Client: A tryptophan on a helix of my target, a bacterial ATPase, lies against several hydrophobic side chains of my nanobody. What does the surface around it want from a binder?

The target sequence is: MTIAIPIAEGRLAQHFGHCAQFAIISVDPDTKEILARTDVDAPPHQPGLLPQWLAVQGVTTVIAGGMGQRAQDIFHSEGIATLIGAPADTPERLVAAHLAGTLKLGDNVCDH

The starting nanobody is: QVQLVESGGGLVQPGGSLRLSCAASGFSFSSSDYGFVGWFRQAPGQGLEAVAAIRGRDNRTYYADSVKGRFTISRDNSKNTLYLQMNSLRAEDTAVYYCAAEVPDEDDPYTQSIYWGQGTLVTVSS

Consultant: Every structure and binding effect here is computed, with nothing measured. That tryptophan, target Trp53, meets binder Phe36, Phe40 and Ile114. The nanobody's CDR2 loop covers the end of the same helix around target Val56, while CDR3 pairs its backbone with an acidic target strand carrying Asp39 and Asp41. Numbering runs sequentially along each chain, without an antibody scheme.

Client: Binder Glu102, in CDR3, rests against target Val40 and hydrogen-bonds to Gln57. Does glutamine in place of Glu102 make the binder stickier?

Consultant: Yes, it is predicted to be far stickier, and this candidate becomes the current lead. Glutamine keeps the same contacts, so they don't explain the gain. The likely benefit is losing a negative charge beside the acidic strand while keeping the side chain's shape.

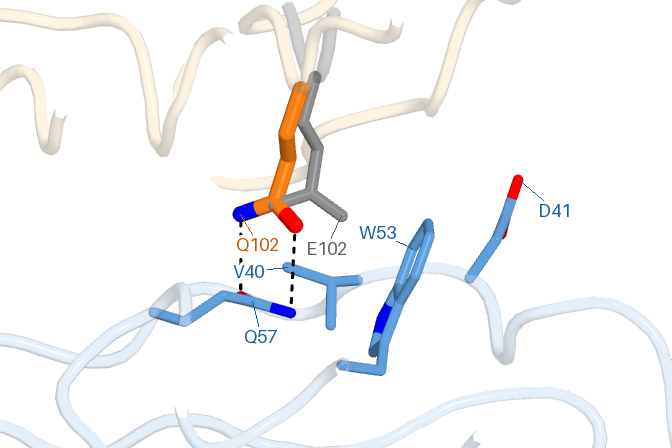
Glutamine (orange) in place of binder Glu102 (gray), with target Val40, Asp41, Trp53 and Gln57 in blue. Only one of the repeated predictions is pictured each time, with dashes for its possible hydrogen bonds; the text goes by what most predictions agree on, which may be fewer bonds.

Client: In CDR2, Arg55 lies against target Gln57 and Gly58, while Tyr62 touches target Ala55 and Val56 and hydrogen-bonds to Glu78. With phenylalanine in place of Arg55 and asparagine in place of Tyr62, would the binder lose grip?

Consultant: Yes, its predicted grip would loosen greatly. No reliable bound arrangement emerges. Asparagine is probably too short to do the tyrosine's work, but either change could be responsible.

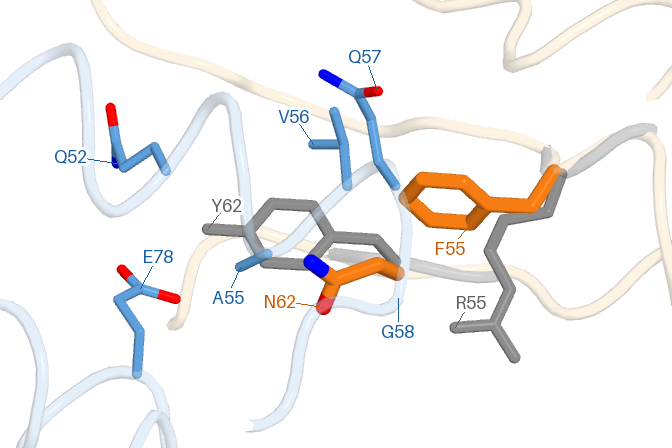
Phenylalanine and asparagine in place of binder Arg55 and Tyr62, overlaid on the earlier pose beside target Val56, Gln57 and Glu78.

Client: At those same contacts, is binding impaired by isoleucine in place of Arg55 and glutamine in place of Tyr62?

Consultant: Yes, predicted binding is severely impaired, and the binder's placement is again uncertain. Losing both long side chains may leave the end of the helix poorly covered.

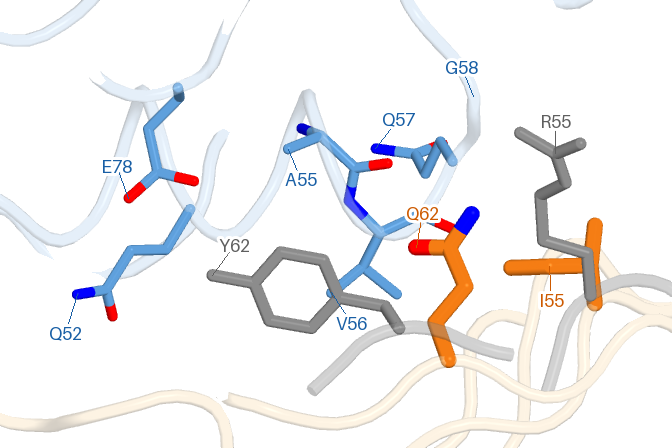
Isoleucine and glutamine in place of binder Arg55 and Tyr62, with target Val56, Gln57 and Glu78.

Client: Binder Gln102 touches target Val40 and hydrogen-bonds to Gln57. Does tryptophan in place of Gln102 give the target a stronger partner than the current lead?

Consultant: No, a much weaker one is expected. The tryptophan bonds to the backbone of target Asp41 and touches Pro43 and Trp53 instead. Elsewhere CDR3 gains strand contacts, but binder Ala50, Ala53 and Tyr62 each lose a helix contact. The bulky ring seems to shift how the nanobody sits.

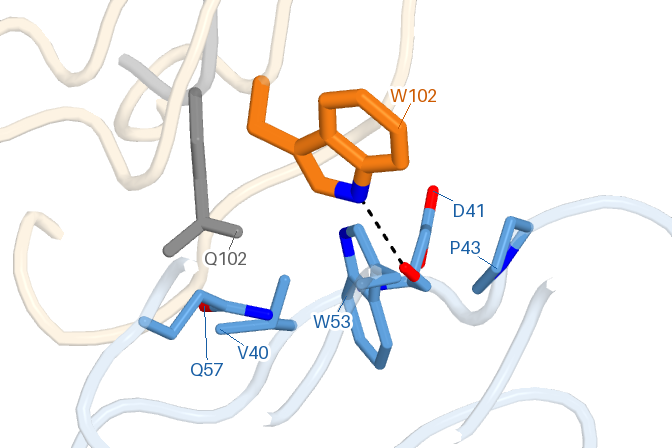
Tryptophan in place of binder Gln102, with target Val40, Asp41, Pro43, Trp53 and Gln57.

Client: Binder Gln112 leans on target Thr38 and pairs backbones with Asp39. Does tyrosine in place of Gln112, with asparagine in place of Gln102, make the binder stickier?

Consultant: No, it is modelled as about equally sticky, so the current lead stands. The shorter Asn102 only grazes target Val40 and Gln57, while Tyr112 keeps the old contacts and adds a backbone bond to target Asp41. A loss and a gain may cancel, or both may matter little.

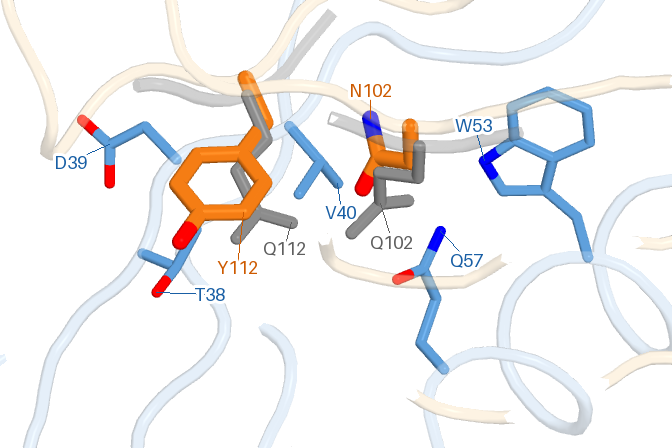
Asparagine and tyrosine in place of binder Gln102 and Gln112, with target Thr38, Asp39, Val40 and Gln57.

Client: Phe36, in CDR1, nestles against target Trp53, Val56 and Gln57. With isoleucine in place of Phe36, would the binder lose grip?

Consultant: Yes, its computed grip would loosen sharply. Isoleucine reaches Trp53 and Val56 but misses Gln57. Binder Tyr62 also loses target Ala55, though binder Ile114 picks up Asp41. A branched side chain apparently cannot cover this patch as a flat ring does.

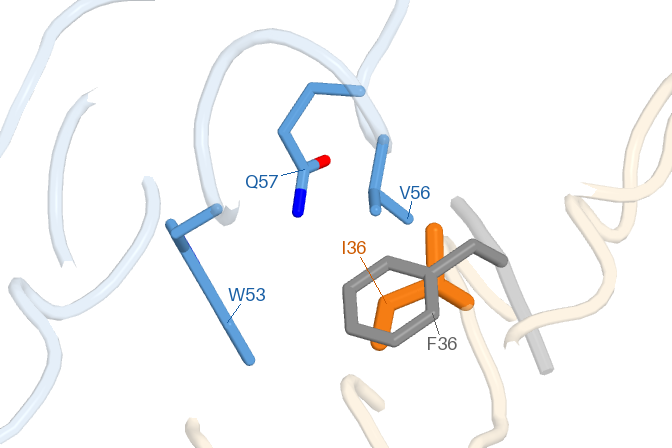
Isoleucine in place of binder Phe36, with target Trp53, Val56 and Gln57.

Client: In the current lead, Ile114 of CDR3 only brushes target Trp53. Is binding impaired by asparagine in place of Ile114?

Consultant: Not at all; predicted binding is enhanced, and this candidate becomes the current lead. Asn114 settles against Trp53 and hydrogen-bonds to the backbone of target Asp41. An amide probably suits this strand edge because it offers a bond that a hydrocarbon side chain cannot.

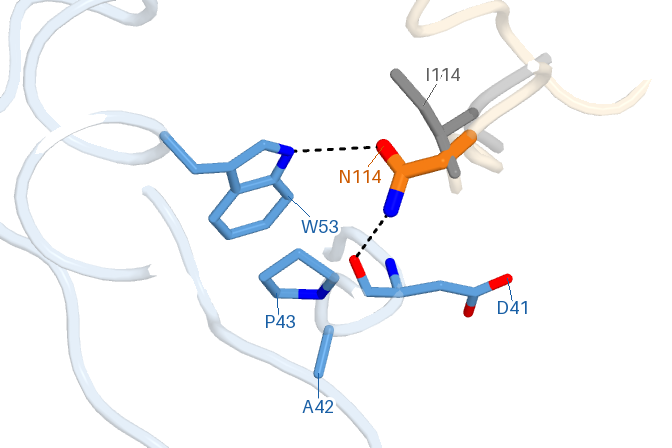
Asparagine in place of binder Ile114, with target Asp41, Ala42, Pro43 and Trp53.

Client: Given those contacts with Asp41 and Trp53, does aspartate in place of binder Asn114 give the target a stronger partner?

Consultant: No, a far weaker one is predicted, with no dependable picture of the complex. Aspartate has nearly the same shape, but it lacks the amide's hydrogen-bond donor, and its charge probably repels target Asp41.

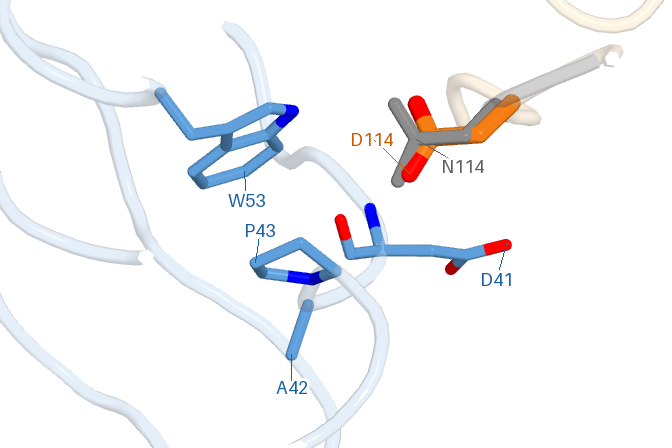
Aspartate in place of binder Asn114, overlaid on the earlier pose beside target Asp41 and Trp53.

Client: Binder Gln112 now pairs backbones with both target Asp39 and Asp41 and still touches Thr38. Does tyrosine in place of Gln112, with histidine in place of the nearby Asn114, make the binder stickier?

Consultant: No, it is expected to be far less sticky, and its position on the target is unresolved. Tyr112 is tolerated in an earlier pairing, so suspicion falls on histidine fitting the asparagine's niche poorly, but this candidate doesn't isolate it.

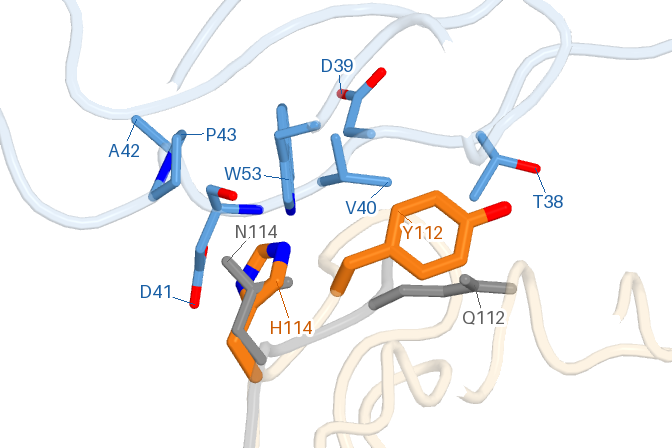
Tyrosine and histidine in place of binder Gln112 and Asn114, overlaid on the earlier pose beside target Thr38, Asp39, Asp41 and Trp53.

Client: Binder Thr111 makes only glancing contact with target Gln21 and Asp39. With leucine in place of Thr111 and tyrosine in place of the strand-pairing Gln112, would the binder lose grip?

Consultant: Yes, its predicted grip would loosen drastically, leaving no trustworthy contacts to read. Two larger, greasier side chains may suit this charged strand badly. Tyr112 could also be less welcome once Asn114 is present.

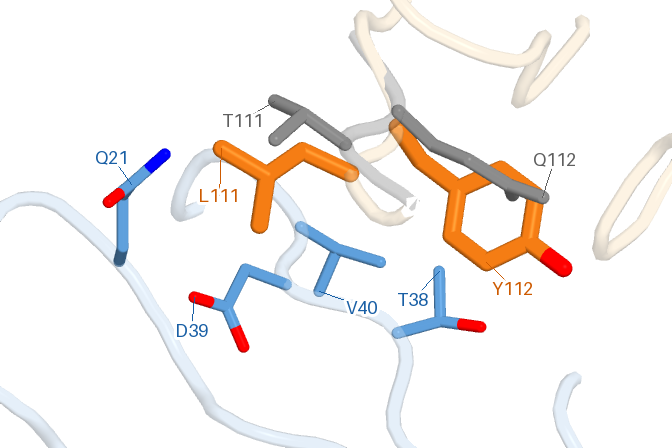
Leucine and tyrosine in place of binder Thr111 and Gln112, overlaid on the earlier pose beside target Gln21, Thr38 and Asp39.

Client: Binder Arg55 lies along target Gln57 and Gly58. Is binding impaired by tyrosine in place of Arg55 alone?

Consultant: Yes, computed binding is heavily impaired, and no convincing complex forms. A rigid ring may be unable to follow the end of the helix as a flexible chain can.

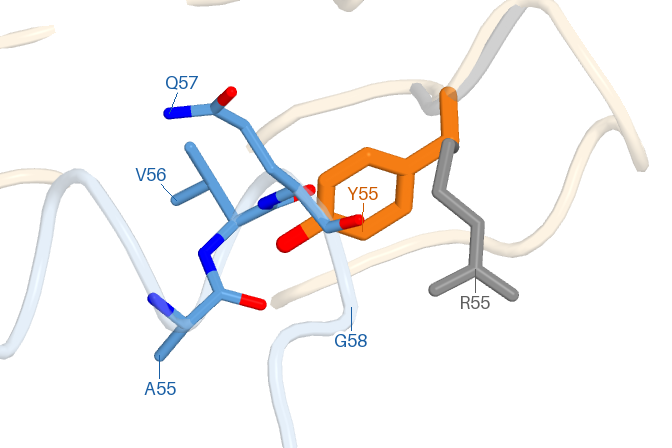
Tyrosine in place of binder Arg55, overlaid on the earlier pose beside target Val56, Gln57 and Gly58.

Client: Binder Tyr110 holds target Asp39 backbone to backbone, next to the lightly engaged Thr111. Do glycine in place of Tyr110 and arginine in place of Thr111 give the target a stronger partner?

Consultant: Yes, a stronger one is predicted, and both changes join the current lead. Gly110 keeps the backbone bond, which needs no side chain. Arg111 forms a salt bridge with target Asp41, while binder Ser113 loses its hydrogen bond to that residue. Charge pairing is a plausible reason, although glycine's flexibility may contribute.

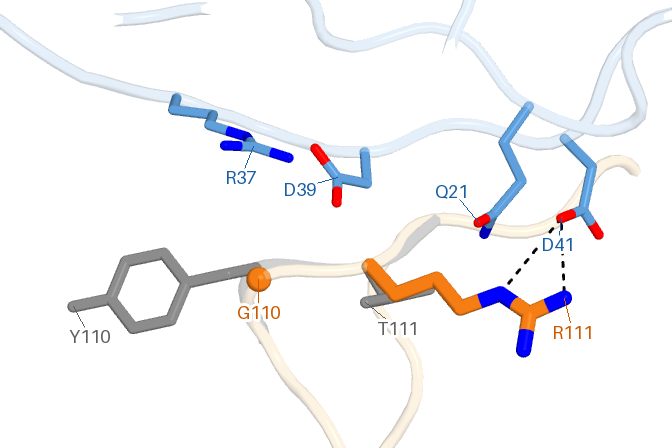
Glycine and arginine in place of binder Tyr110 and Thr111, with target Gln21, Arg37, Asp39 and Asp41.

Client: Binder Ala53 touches target Val56, and binder Tyr62 spans Ala55, Val56 and Glu78. Does phenylalanine in place of both Ala53 and Tyr62 make the binder stickier?

Consultant: No, it is modelled as much less sticky. Both rings touch Val56, but Phe62 trades target Ala55 and the Glu78 bond for Gln52, and binder Leu48 newly meets target Pro44. The missing hydroxyl, crowding by Phe53, or both could account for it.

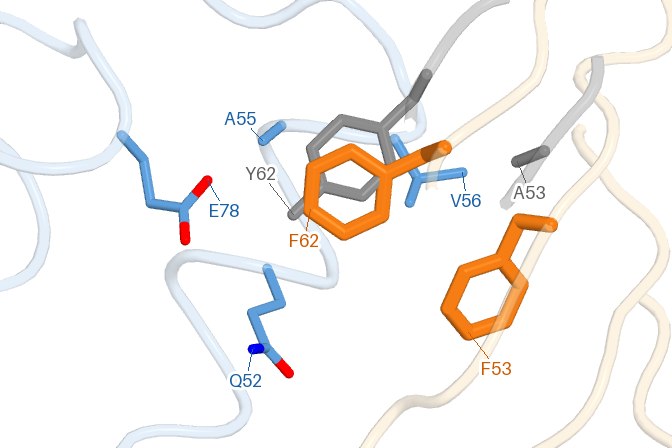
Phenylalanines in place of binder Ala53 and Tyr62, with target Gln52, Ala55, Val56 and Glu78.

Client: In the current lead, Arg55 hydrogen-bonds to the backbone of target Gln57, besides lying against it and Gly58. With methionine in place of Arg55, would the binder lose grip?

Consultant: No, its predicted grip stays about the same, and the current lead keeps arginine. Methionine lies across target Val56, Gln57 and Gly58, while binder Arg57 takes over the bond to the Gln57 backbone. This suggests that a long, flexible side chain matters more here than charge.

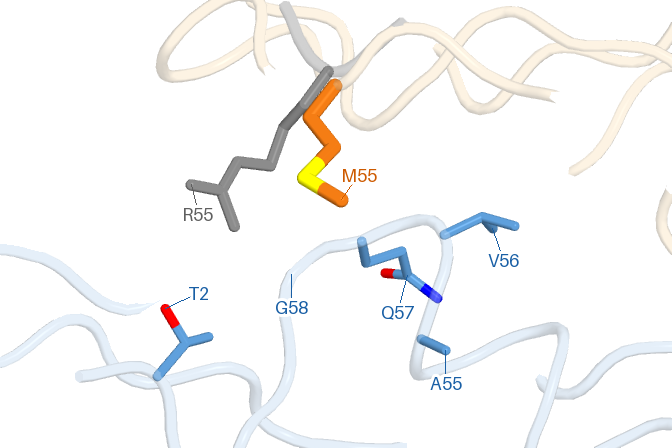
Methionine in place of binder Arg55, with target Val56, Gln57 and Gly58.

Client: Binder Tyr62 covers target Ala55 and Val56 and bonds to Glu78. Is binding impaired by valine in place of Tyr62?

Consultant: Yes, it is predicted to be impaired. Valine scarcely reaches Val56 and loses the other contacts, though binder Arg55 now touches Val56. It presumably lacks both the ring's reach and the hydroxyl that Glu78 accepts a bond from.

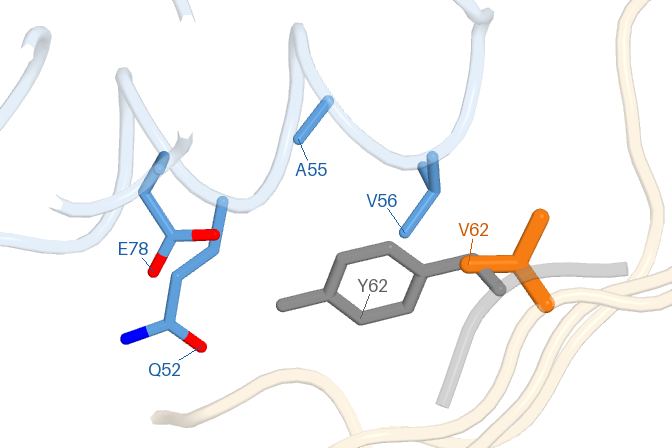
Valine in place of binder Tyr62, with target Ala55, Val56 and Glu78.

Client: Binder Phe36 still sits against target Trp53, Val56 and Gln57. Does valine in place of Phe36 give the target a stronger partner?

Consultant: No, a weaker one is expected. Valine keeps Val56 and Gln57 but loses Trp53, again suggesting that it takes the ring to span the patch. The contacts don't explain why isoleucine costs more, and the two are compared with different leads.

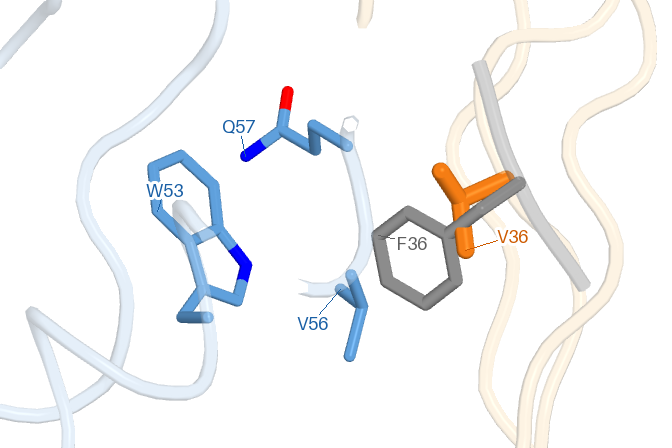
Valine in place of binder Phe36, with target Trp53, Val56 and Gln57.

Client: Which candidate ranks best overall?

Consultant: The one with glutamine in place of Glu102, glycine in place of Tyr110, arginine in place of Thr111 and asparagine in place of Ile114. It is predicted to bind far better than the starting nanobody, with a confidently modelled interface.

Its sequence is: QVQLVESGGGLVQPGGSLRLSCAASGFSFSSSDYGFVGWFRQAPGQGLEAVAAIRGRDNRTYYADSVKGRFTISRDNSKNTLYLQMNSLRAEDTAVYYCAAQVPDEDDPGRQSNYWGQGTLVTVSS

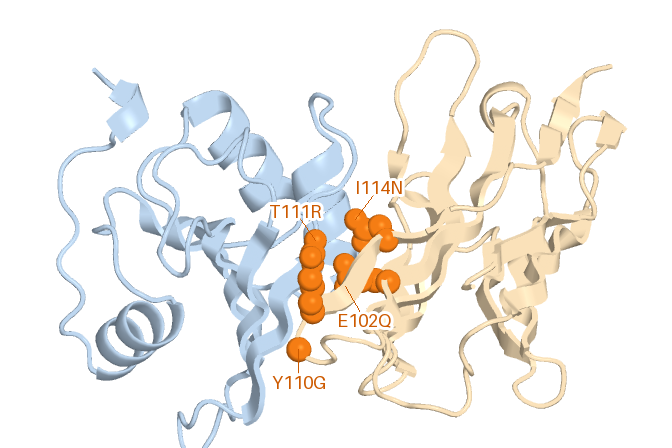
The whole final complex, with the target pale blue, the binder pale orange and the side chains that differ from the start as orange spheres.

Client: So what does this target want from a binder?

Consultant: On the helix, the predictions favor close hydrophobic cover of target Trp53 and Val56. That means an aromatic ring at binder position 36, tyrosine at 62 to reach target Glu78, and a long, flexible arginine or methionine at 55. Binder Ala53 and the framework residues Phe40, Leu48, Ala50 and Trp116 complete this face, though none is varied on its own.

Along the acidic strand, they favor backbone pairing through binder positions 110 and 112, with neutral amides beside it: glutamine at 102 and asparagine at 114. Arginine at 111, together with glycine at 110, adds a positive partner for target Asp41.

They disfavor negative charge at binder positions 102 and 114, bulky rings at 55 and 102, and smaller branched side chains in place of the aromatics at 36 and 62.